# Tuning an antibody against a bacterial acyl carrier protein

The starting design is an antibody Fv modelled against a bacterial acyl carrier protein. Its heavy chain covers a helical surface, and its light chain reaches a neighbouring acidic patch.

Target: MTPEAIRAAVLSILGGIAPEVDLAAIRPDADLRDALDIDSMDFLRFVVRLDERLGVSVPEKDYARVRTLASCIAYLSERGASERGPPRPG

Starting design: VH: EVQLLESGGGLVQPGGSLRLSCAASGFTSSPLLSSWVRQAPGKGLEWVSSILPRGGRTYYADSVKGRFTISRDNSKNTLYLQMNSLRAEDTAVYYCARFEYDRYTGKLGFQVWGQGTTVTVSS VL: QAVLTQPASLSASPGASASLTCTLRSGFSVGRFSIYWYQQKPGSPPQYLLRYFSDSNKQQGSGVPSRFSGSKDASANAGILLISGLQSEDEADYYCMIVDDFKLVFGGGTKLTVL

Predicted complex (target, then binder):
Amino acid sequence: MTPEAIRAAVLSILGGIAPEVDLAAIRPDADLRDALDIDSMDFLRFVVRLDERLGVSVPEKDYARVRTLASCIAYLSERGASERGPPRPG
Amino acid sequence: EVQLLESGGGLVQPGGSLRLSCAASGFTSSPLLSSWVRQAPGKGLEWVSSILPRGGRTYYADSVKGRFTISRDNSKNTLYLQMNSLRAEDTAVYYCARFEYDRYTGKLGFQVWGQGTTVTVSS
Amino acid sequence: QAVLTQPASLSASPGASASLTCTLRSGFSVGRFSIYWYQQKPGSPPQYLLRYFSDSNKQQGSGVPSRFSGSKDASANAGILLISGLQSEDEADYYCMIVDDFKLVFGGGTKLTVL
Repeated sequence: MTPEAIRAAVLSILGGIAPEVDLAAIRPDADLRDALDIDSMDFLRFVVRLDERLGVSVPEKDYARVRTLASCIAYLSERGASERGPPRPG
Repeated sequence: EVQLLESGGGLVQPGGSLRLSCAASGFTSSPLLSSWVRQAPGKGLEWVSSILPRGGRTYYADSVKGRFTISRDNSKNTLYLQMNSLRAEDTAVYYCARFEYDRYTGKLGFQVWGQGTTVTVSS
Repeated sequence: QAVLTQPASLSASPGASASLTCTLRSGFSVGRFSIYWYQQKPGSPPQYLLRYFSDSNKQQGSGVPSRFSGSKDASANAGILLISGLQSEDEADYYCMIVDDFKLVFGGGTKLTVL
């Protein structure tokens, strides 16, 4: 995926987690937990959604590398992110 | 529909061991976090341990570190708590709880708890 | 480390409202946490009532009446559970909880008596 496509997918995921936040106002280097005012469980939801949507499993040792929008896009590009369909229920 | 069912509680002497199980059924997704919580007689709720969804990271209350081990078996959809070197202060009802994230039902958070299993540590 | 403090007891009359507070220790901001609320009656496990993070990020438990609601008081660094139109069955213990770095932190609980 292009960096632009990865950015769009990441912002889409964040919009589902923090729907009240103006996603266009997020600075690329801002800490996502601070910028979105979200807790550790919301960040864990974000990490799980990255795997489900983009096929990139982020181990806990790499959580620091996905804490900003810019670093997250770079990490996902490096790991070969690709758009995936939603999982089927039940 | 959805259910968490704890088992393995009982009466044990100080220094003894017990293994608790929590069987999950009816869930459509894996939990984001699974936890054990206990309640001593007449007391409040106390967190014991948590395990992340991939089973690689575990977290423990200071009061149980080194004595208790949380684990899970995804093939059996079961959470475990191995309790060694039991003390009188470990006497409690033990609950399992899980953090749900289910986009299809809208369920989010620590909404589902088991009925509890009783551990009594007494001479 | 995070600590939640609740008053040990609270009394209110049937039909009135009760405001249960859950105060987070200084050094932590209540604005950064979802506040979970649980009701527990004698001999029963805790029952989920609701979660409150913000007015746009909250969730009522299934079957929990709308007279139960959550909010935050930023100036007091506290979560609030409001129970309006109190009924005798609302007499119970109430616990608040947050998740801090995957650790569950509980308040000490408030015993609500409906006189």

Numbering runs sequentially along each chain. Heavy-chain L32, L33, L52 and F99 and light-chain V99 and F102 cover the target's hydrophobic M41, L44 and V48. Light-chain R32 forms a salt bridge with target D34, as does heavy-chain R57 with target E60.

However plausible, the structures and binding effects described here are computed, not measured. Each mutant is compared with the baseline, the best design so far.

## Mutant 1

What does heavy-chain L32R + L108K do?

Prediction: The pair is expected to hurt binding badly. Both leucines rest against target R45, and heavy-chain L32 also meets target V48. The mutant cannot be placed reliably, but two new positive charges beside an arginine would plausibly be repelled.

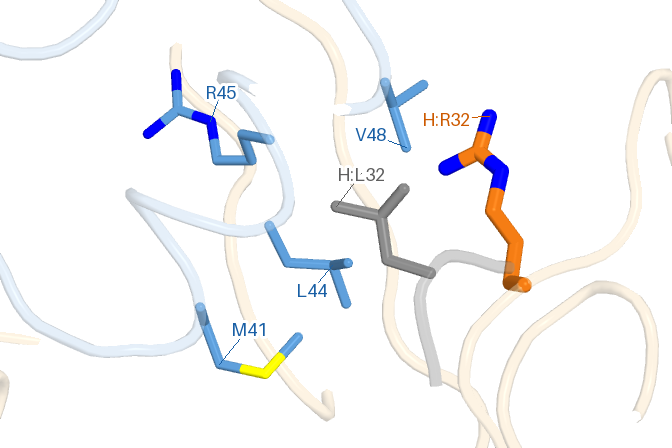
Heavy-chain L32R, overlaid on the baseline pose, shows the old side chain in gray, the new in orange and target M41, L44, R45 and V48 in blue. Dashes in these pictures mark polar contacts in a single prediction; a bond that most other predictions lack is treated as absent in the text.

## Mutant 2

How does heavy-chain R57S + light-chain S29R fare?

Prediction: These swaps are predicted to boost binding, and both enter the baseline. Heavy-chain S57 holds target E60 by a hydrogen bond in place of the salt bridge. Light-chain 29, previously unengaged, forms a salt bridge with target D37, suggesting that the acidic patch welcomes positive charge.

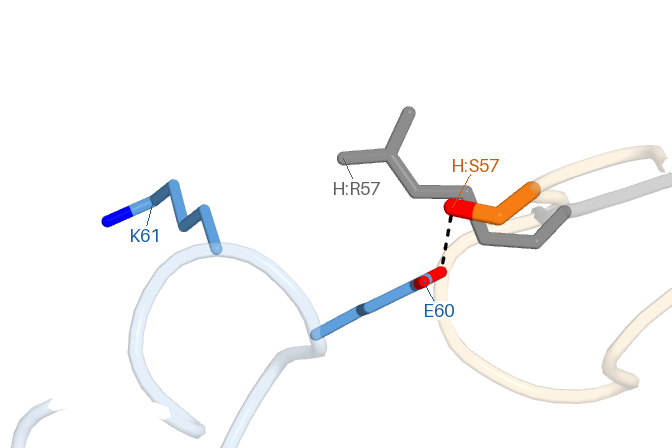
Heavy-chain R57S is shown with target E60 and K61.

## Mutant 3

What follows from heavy-chain L32Y + Y101W?

Prediction: Binding is predicted to diminish. Heavy-chain 32 loses target L44 and R45, keeping V48, while heavy-chain 101 loses target V48 and R49, keeping R45. The antibody shifts, perhaps because the larger rings fit this helix poorly.

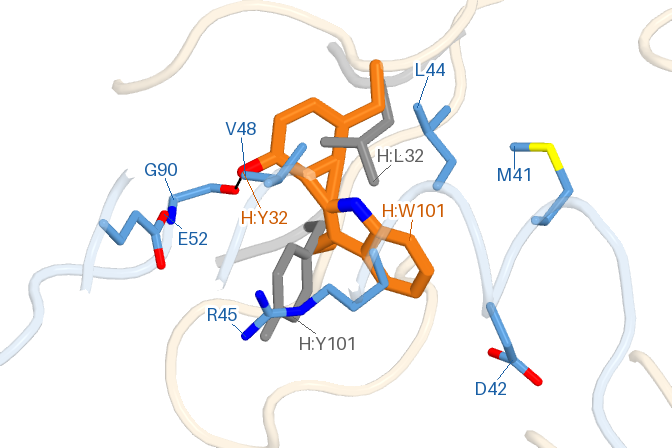
Heavy-chain L32Y + Y101W appears with target residues including L44, R45 and V48.

## Mutant 4

What is the effect of light-chain F33Y + D100Q?

Prediction: This is expected to hurt binding severely. Light-chain F33 lies against target D39, and light-chain D100 grazes target S40. Neither replacement holds a contact, and the pose moves, breaking heavy-chain contacts with target V48 and E60. The original residues may help position their loops.

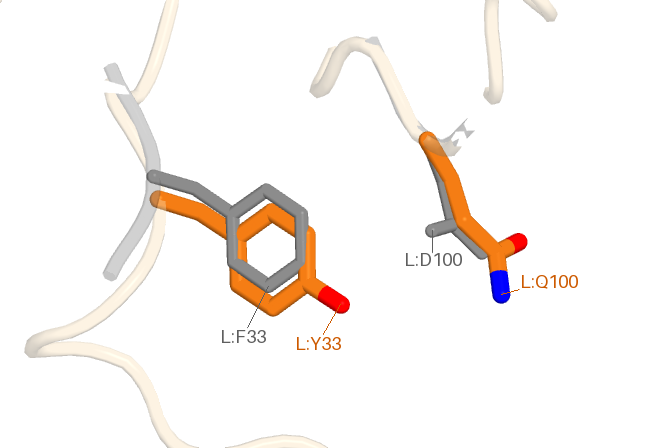
Light-chain F33Y + D100Q is shown with the old binder overlaid on the new pose.

## Mutant 5

What happens with heavy-chain Y101E + light-chain R32F?

Prediction: The swaps are predicted to diminish binding. In a different pose, heavy-chain E101 forms salt bridges with target R45 and R49 but lacks tyrosine's contact with target V48. Light-chain 32 gives up its salt bridge to target D34 and its hydrogen bonds to the nearby target backbone. Those losses may outweigh the new charge pairs.

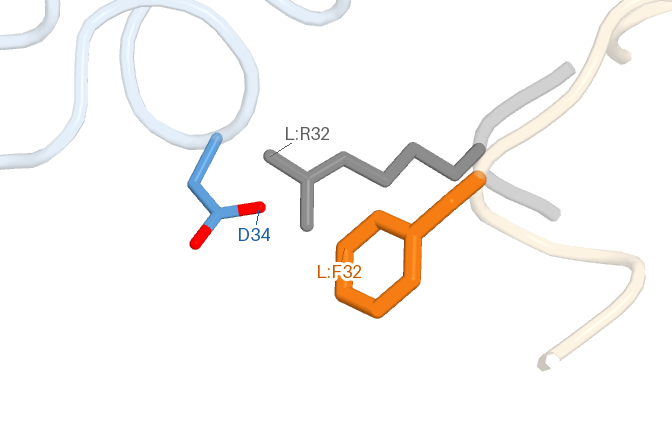
Light-chain R32F appears with target D34, the old binder overlaid on the new pose.

## Mutant 6

How does heavy-chain R54G + light-chain F102D compare?

Prediction: Binding is predicted to diminish sharply. In the baseline, heavy-chain R54 bonds with target D51 and S57, and light-chain F102 covers target S40, M41 and L44. No dependable pose emerges for the mutant. Aspartate probably suits that hydrophobic surface poorly, though the glycine may also contribute.

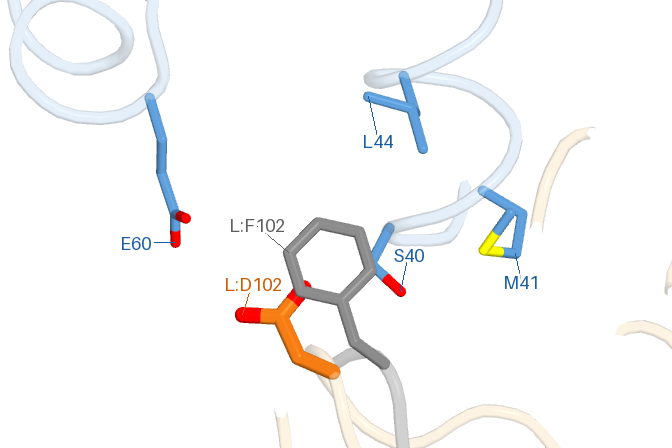
Light-chain F102D is overlaid on the baseline pose beside target S40, M41, L44 and E60.

## Mutant 7

What does heavy-chain T28H + light-chain F102L do?

Prediction: Binding is expected to stay about level, so the baseline stands. Heavy-chain 28 goes from no stable contact to brushing target G90. Light-chain L102 keeps target S40 but loses M41 and L44. New contacts between heavy-chain Y101 and target E52 may compensate.

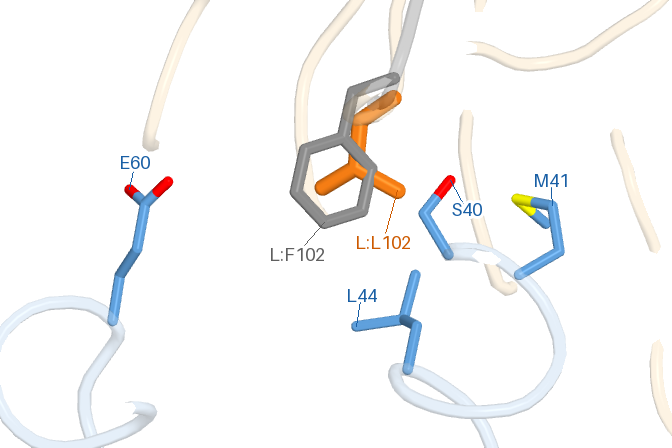
Light-chain F102L is shown with target S40, M41, L44 and E60.

## Mutant 8

What comes of heavy-chain P31A + R54N?

Prediction: The pair is expected to help binding and is carried forward. Heavy-chain 54 trades a salt bridge to target D51 and a hydrogen bond to target S57 for a hydrogen bond to D51. Heavy-chain P53 now meets target L44, and heavy-chain R103 no longer sits near the like-charged target R49. Heavy-chain 31 has no lasting contact before or after, so any effect there is probably indirect.

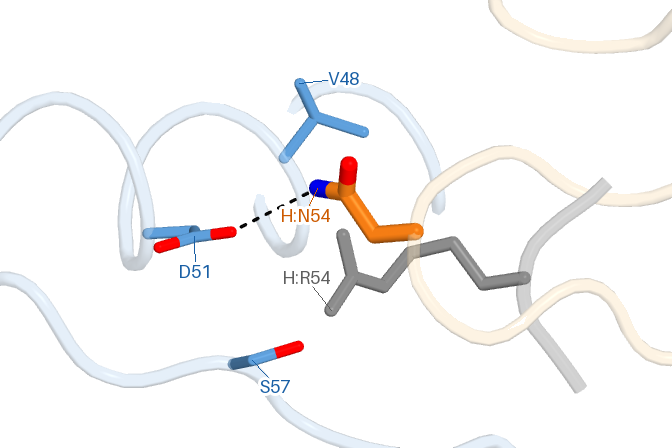
Heavy-chain R54N appears with target V48, D51 and S57.

## Mutant 9

How does light-chain R32F + F102M fare?

Prediction: These swaps are expected to hurt binding. Light-chain 32 loses its salt bridge with target D34, while light-chain M102 keeps target L44 but loses Y63. Both mutants containing R32F fall behind, which suggests that the arginine matters, although neither isolates it.

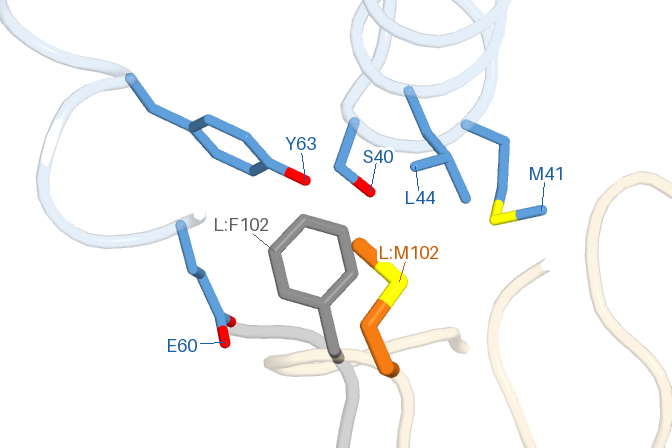
Light-chain F102M is shown with target S40, M41, L44, E60 and Y63.

## Mutant 10

What happens with light-chain R51H + F102Y?

Prediction: Greatly diminished binding is predicted. Light-chain R51, a framework residue, pairs with target D39, and the shorter, mostly neutral histidine loses that salt bridge. Light-chain 102 keeps target L44 and exchanges Y63 for M41. The missing charge is a plausible cause, but this mutant cannot separate the swaps.

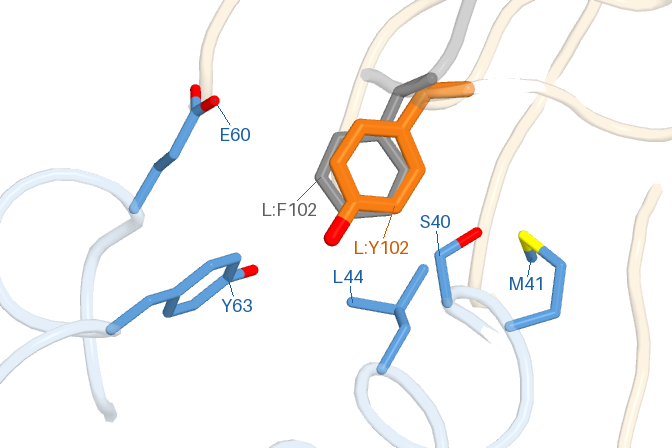
Light-chain F102Y appears with target S40, M41, L44, E60 and Y63.

## Mutant 11

What is the effect of light-chain S54N + F102R?

Prediction: The combination is expected to hurt binding. Light-chain 54 hydrogen-bonds to target D37 either way. Light-chain R102 gains a salt bridge with target E60 but leaves target L44, as does heavy-chain P53. A charge pair seems a poor trade for that hydrophobic cover.

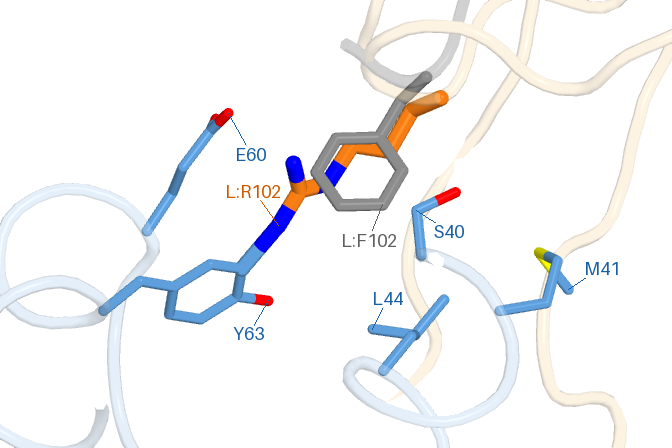
Light-chain F102R is shown with target S40, M41, L44, E60 and Y63.

## Mutant 12

How does heavy-chain Y104E + light-chain S56K compare?

Prediction: Little change in binding is expected, and neither swap is kept. Heavy-chain 104 lets go of target P89. Light-chain 56 loses its hydrogen bond to target D37, and the lysine only skims target E20 and D37. Both original contacts appear dispensable.

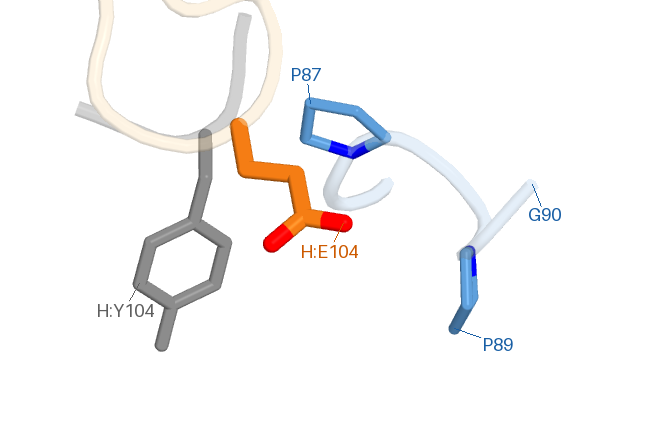
Heavy-chain Y104E appears with target P87, P89 and G90.

## Mutant 13

What follows from light-chain F33Y + N57I?

Prediction: This pair is predicted to diminish binding. Light-chain 33 has no stable contact in either model. Light-chain N57 hydrogen-bonds to target D42 and the backbone of target D37, which isoleucine's side chain cannot do. A nonpolar group likely suits this acidic patch poorly, though F33Y could act indirectly.

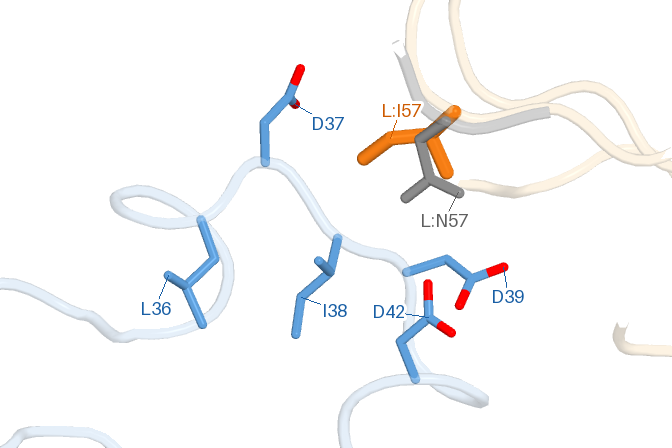
Light-chain N57I is shown with target L36, D37, I38, D39 and D42.

## Mutant 14

What does heavy-chain R103Y + light-chain F102P do?

Prediction: The swaps are expected to hurt binding greatly. In the baseline, heavy-chain R103 meets target R49 and P87, and light-chain F102 lies on target L44 and Y63. The mutant's placement is too uncertain to give contacts. Proline removes the aromatic ring and may distort its loop, but either swap could be responsible.

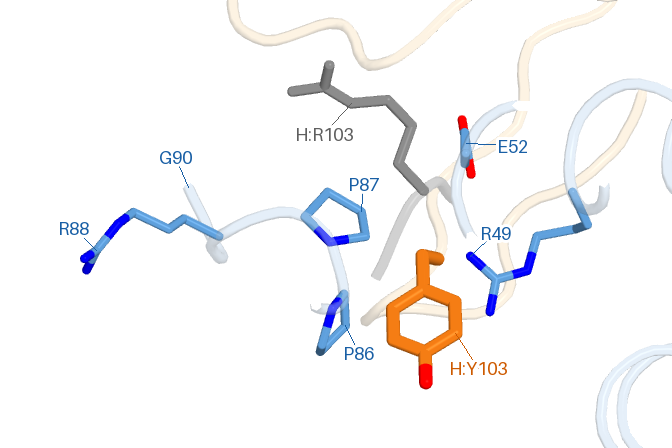
Heavy-chain R103Y is overlaid on the baseline pose near target R49, E52 and P87.

## Mutant 15

What comes of heavy-chain T28A + Y104R?

Prediction: Binding is predicted to hold roughly steady, leaving the baseline in place. Heavy-chain 28 loses a faint contact with target G90. Heavy-chain 104 goes from resting on target P89 to grazing P87 through G90. The target's tail again seems to contribute little.

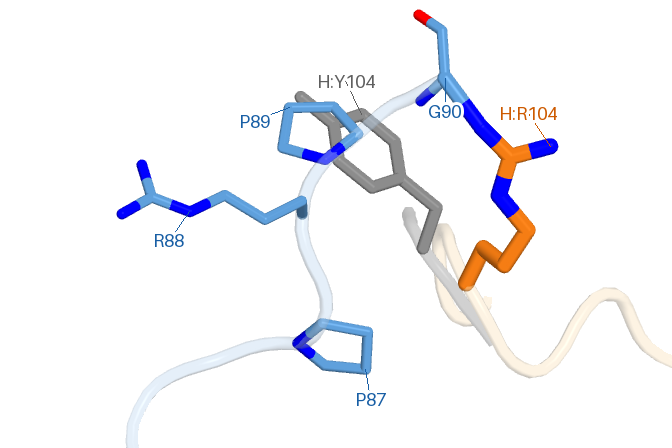
Heavy-chain Y104R appears with target P87, R88, P89 and G90.

## Mutant 16

How does light-chain F53K + F102Y fare?

Prediction: A boost in binding is predicted, and both swaps are kept. Light-chain F53 lies along target D37, I38 and D39, whereas the lysine forms salt bridges with target E20 and D42 and hydrogen-bonds to the D37 backbone. Light-chain Y102 keeps target L44, leaves Y63 and adds a backbone hydrogen bond to target S40. Matching the patch's charge plausibly explains the gain, though neither swap is tested alone. Since tyrosine is tolerated here, light-chain R51H becomes the likelier problem in mutant 10.

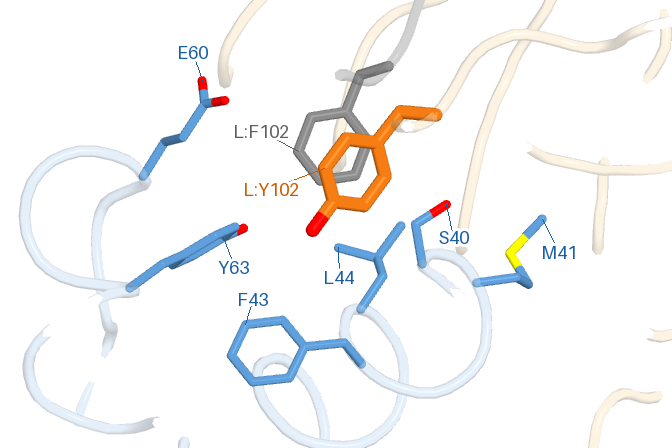
Light-chain F102Y is shown with target S40, M41, F43, L44, E60 and Y63.

## What this target wants

Mutant 16 is the best design overall, with predicted binding far better than at the start. It carries heavy-chain P31A + R54N + R57S and light-chain S29R + F53K + F102Y.

Final design: VH: EVQLLESGGGLVQPGGSLRLSCAASGFTSSALLSSWVRQAPGKGLEWVSSILPNGGSTYYADSVKGRFTISRDNSKNTLYLQMNSLRAEDTAVYYCARFEYDRYTGKLGFQVWGQGTTVTVSS VL: QAVLTQPASLSASPGASASLTCTLRSGFRVGRFSIYWYQQKPGSPPQYLLRYKSDSNKQQGSGVPSRFSGSKDASANAGILLISGLQSEDEADYYCMIVDDYKLVFGGGTKLTVL

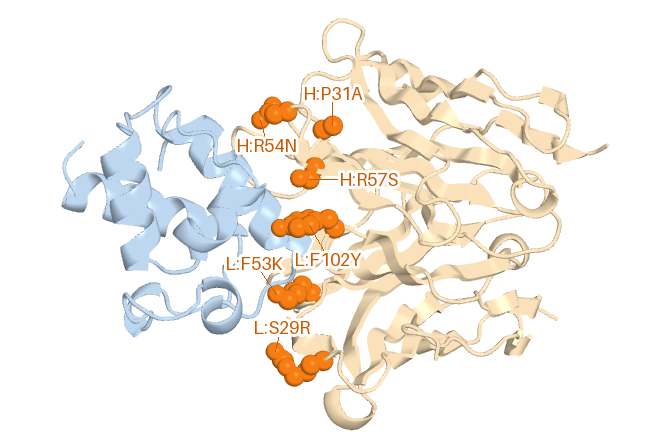
The final complex shows the target in pale blue, the binder in pale orange and the changed side chains as orange spheres.

The predictions favor hydrophobic cover over target M41, L44 and V48, supplied by heavy-chain L32, L33, L52, P53, F99 and Y101 and light-chain V99. Light-chain 102 completes that cover with phenylalanine or tyrosine, and leucine appears tolerable.

Facing target E20, D34, D37, D39 and D42, they favor positive side chains at light-chain 29, 32, 51 and 53, with a polar asparagine at light-chain 57. Small polar residues suffice at heavy-chain 54 and 57, while heavy-chain 28 and 104, near the target's tail, accept varied side chains.

The predictions disfavor positive charges at heavy-chain 32 and 108, bulkier rings at heavy-chain 32 and 101, charge or proline at light-chain 102, and loss of the light-chain arginines at 32 and 51. Light-chain F33 and D100 also seem best retained. Because every mutant combines two swaps, these preferences for single positions remain inferences.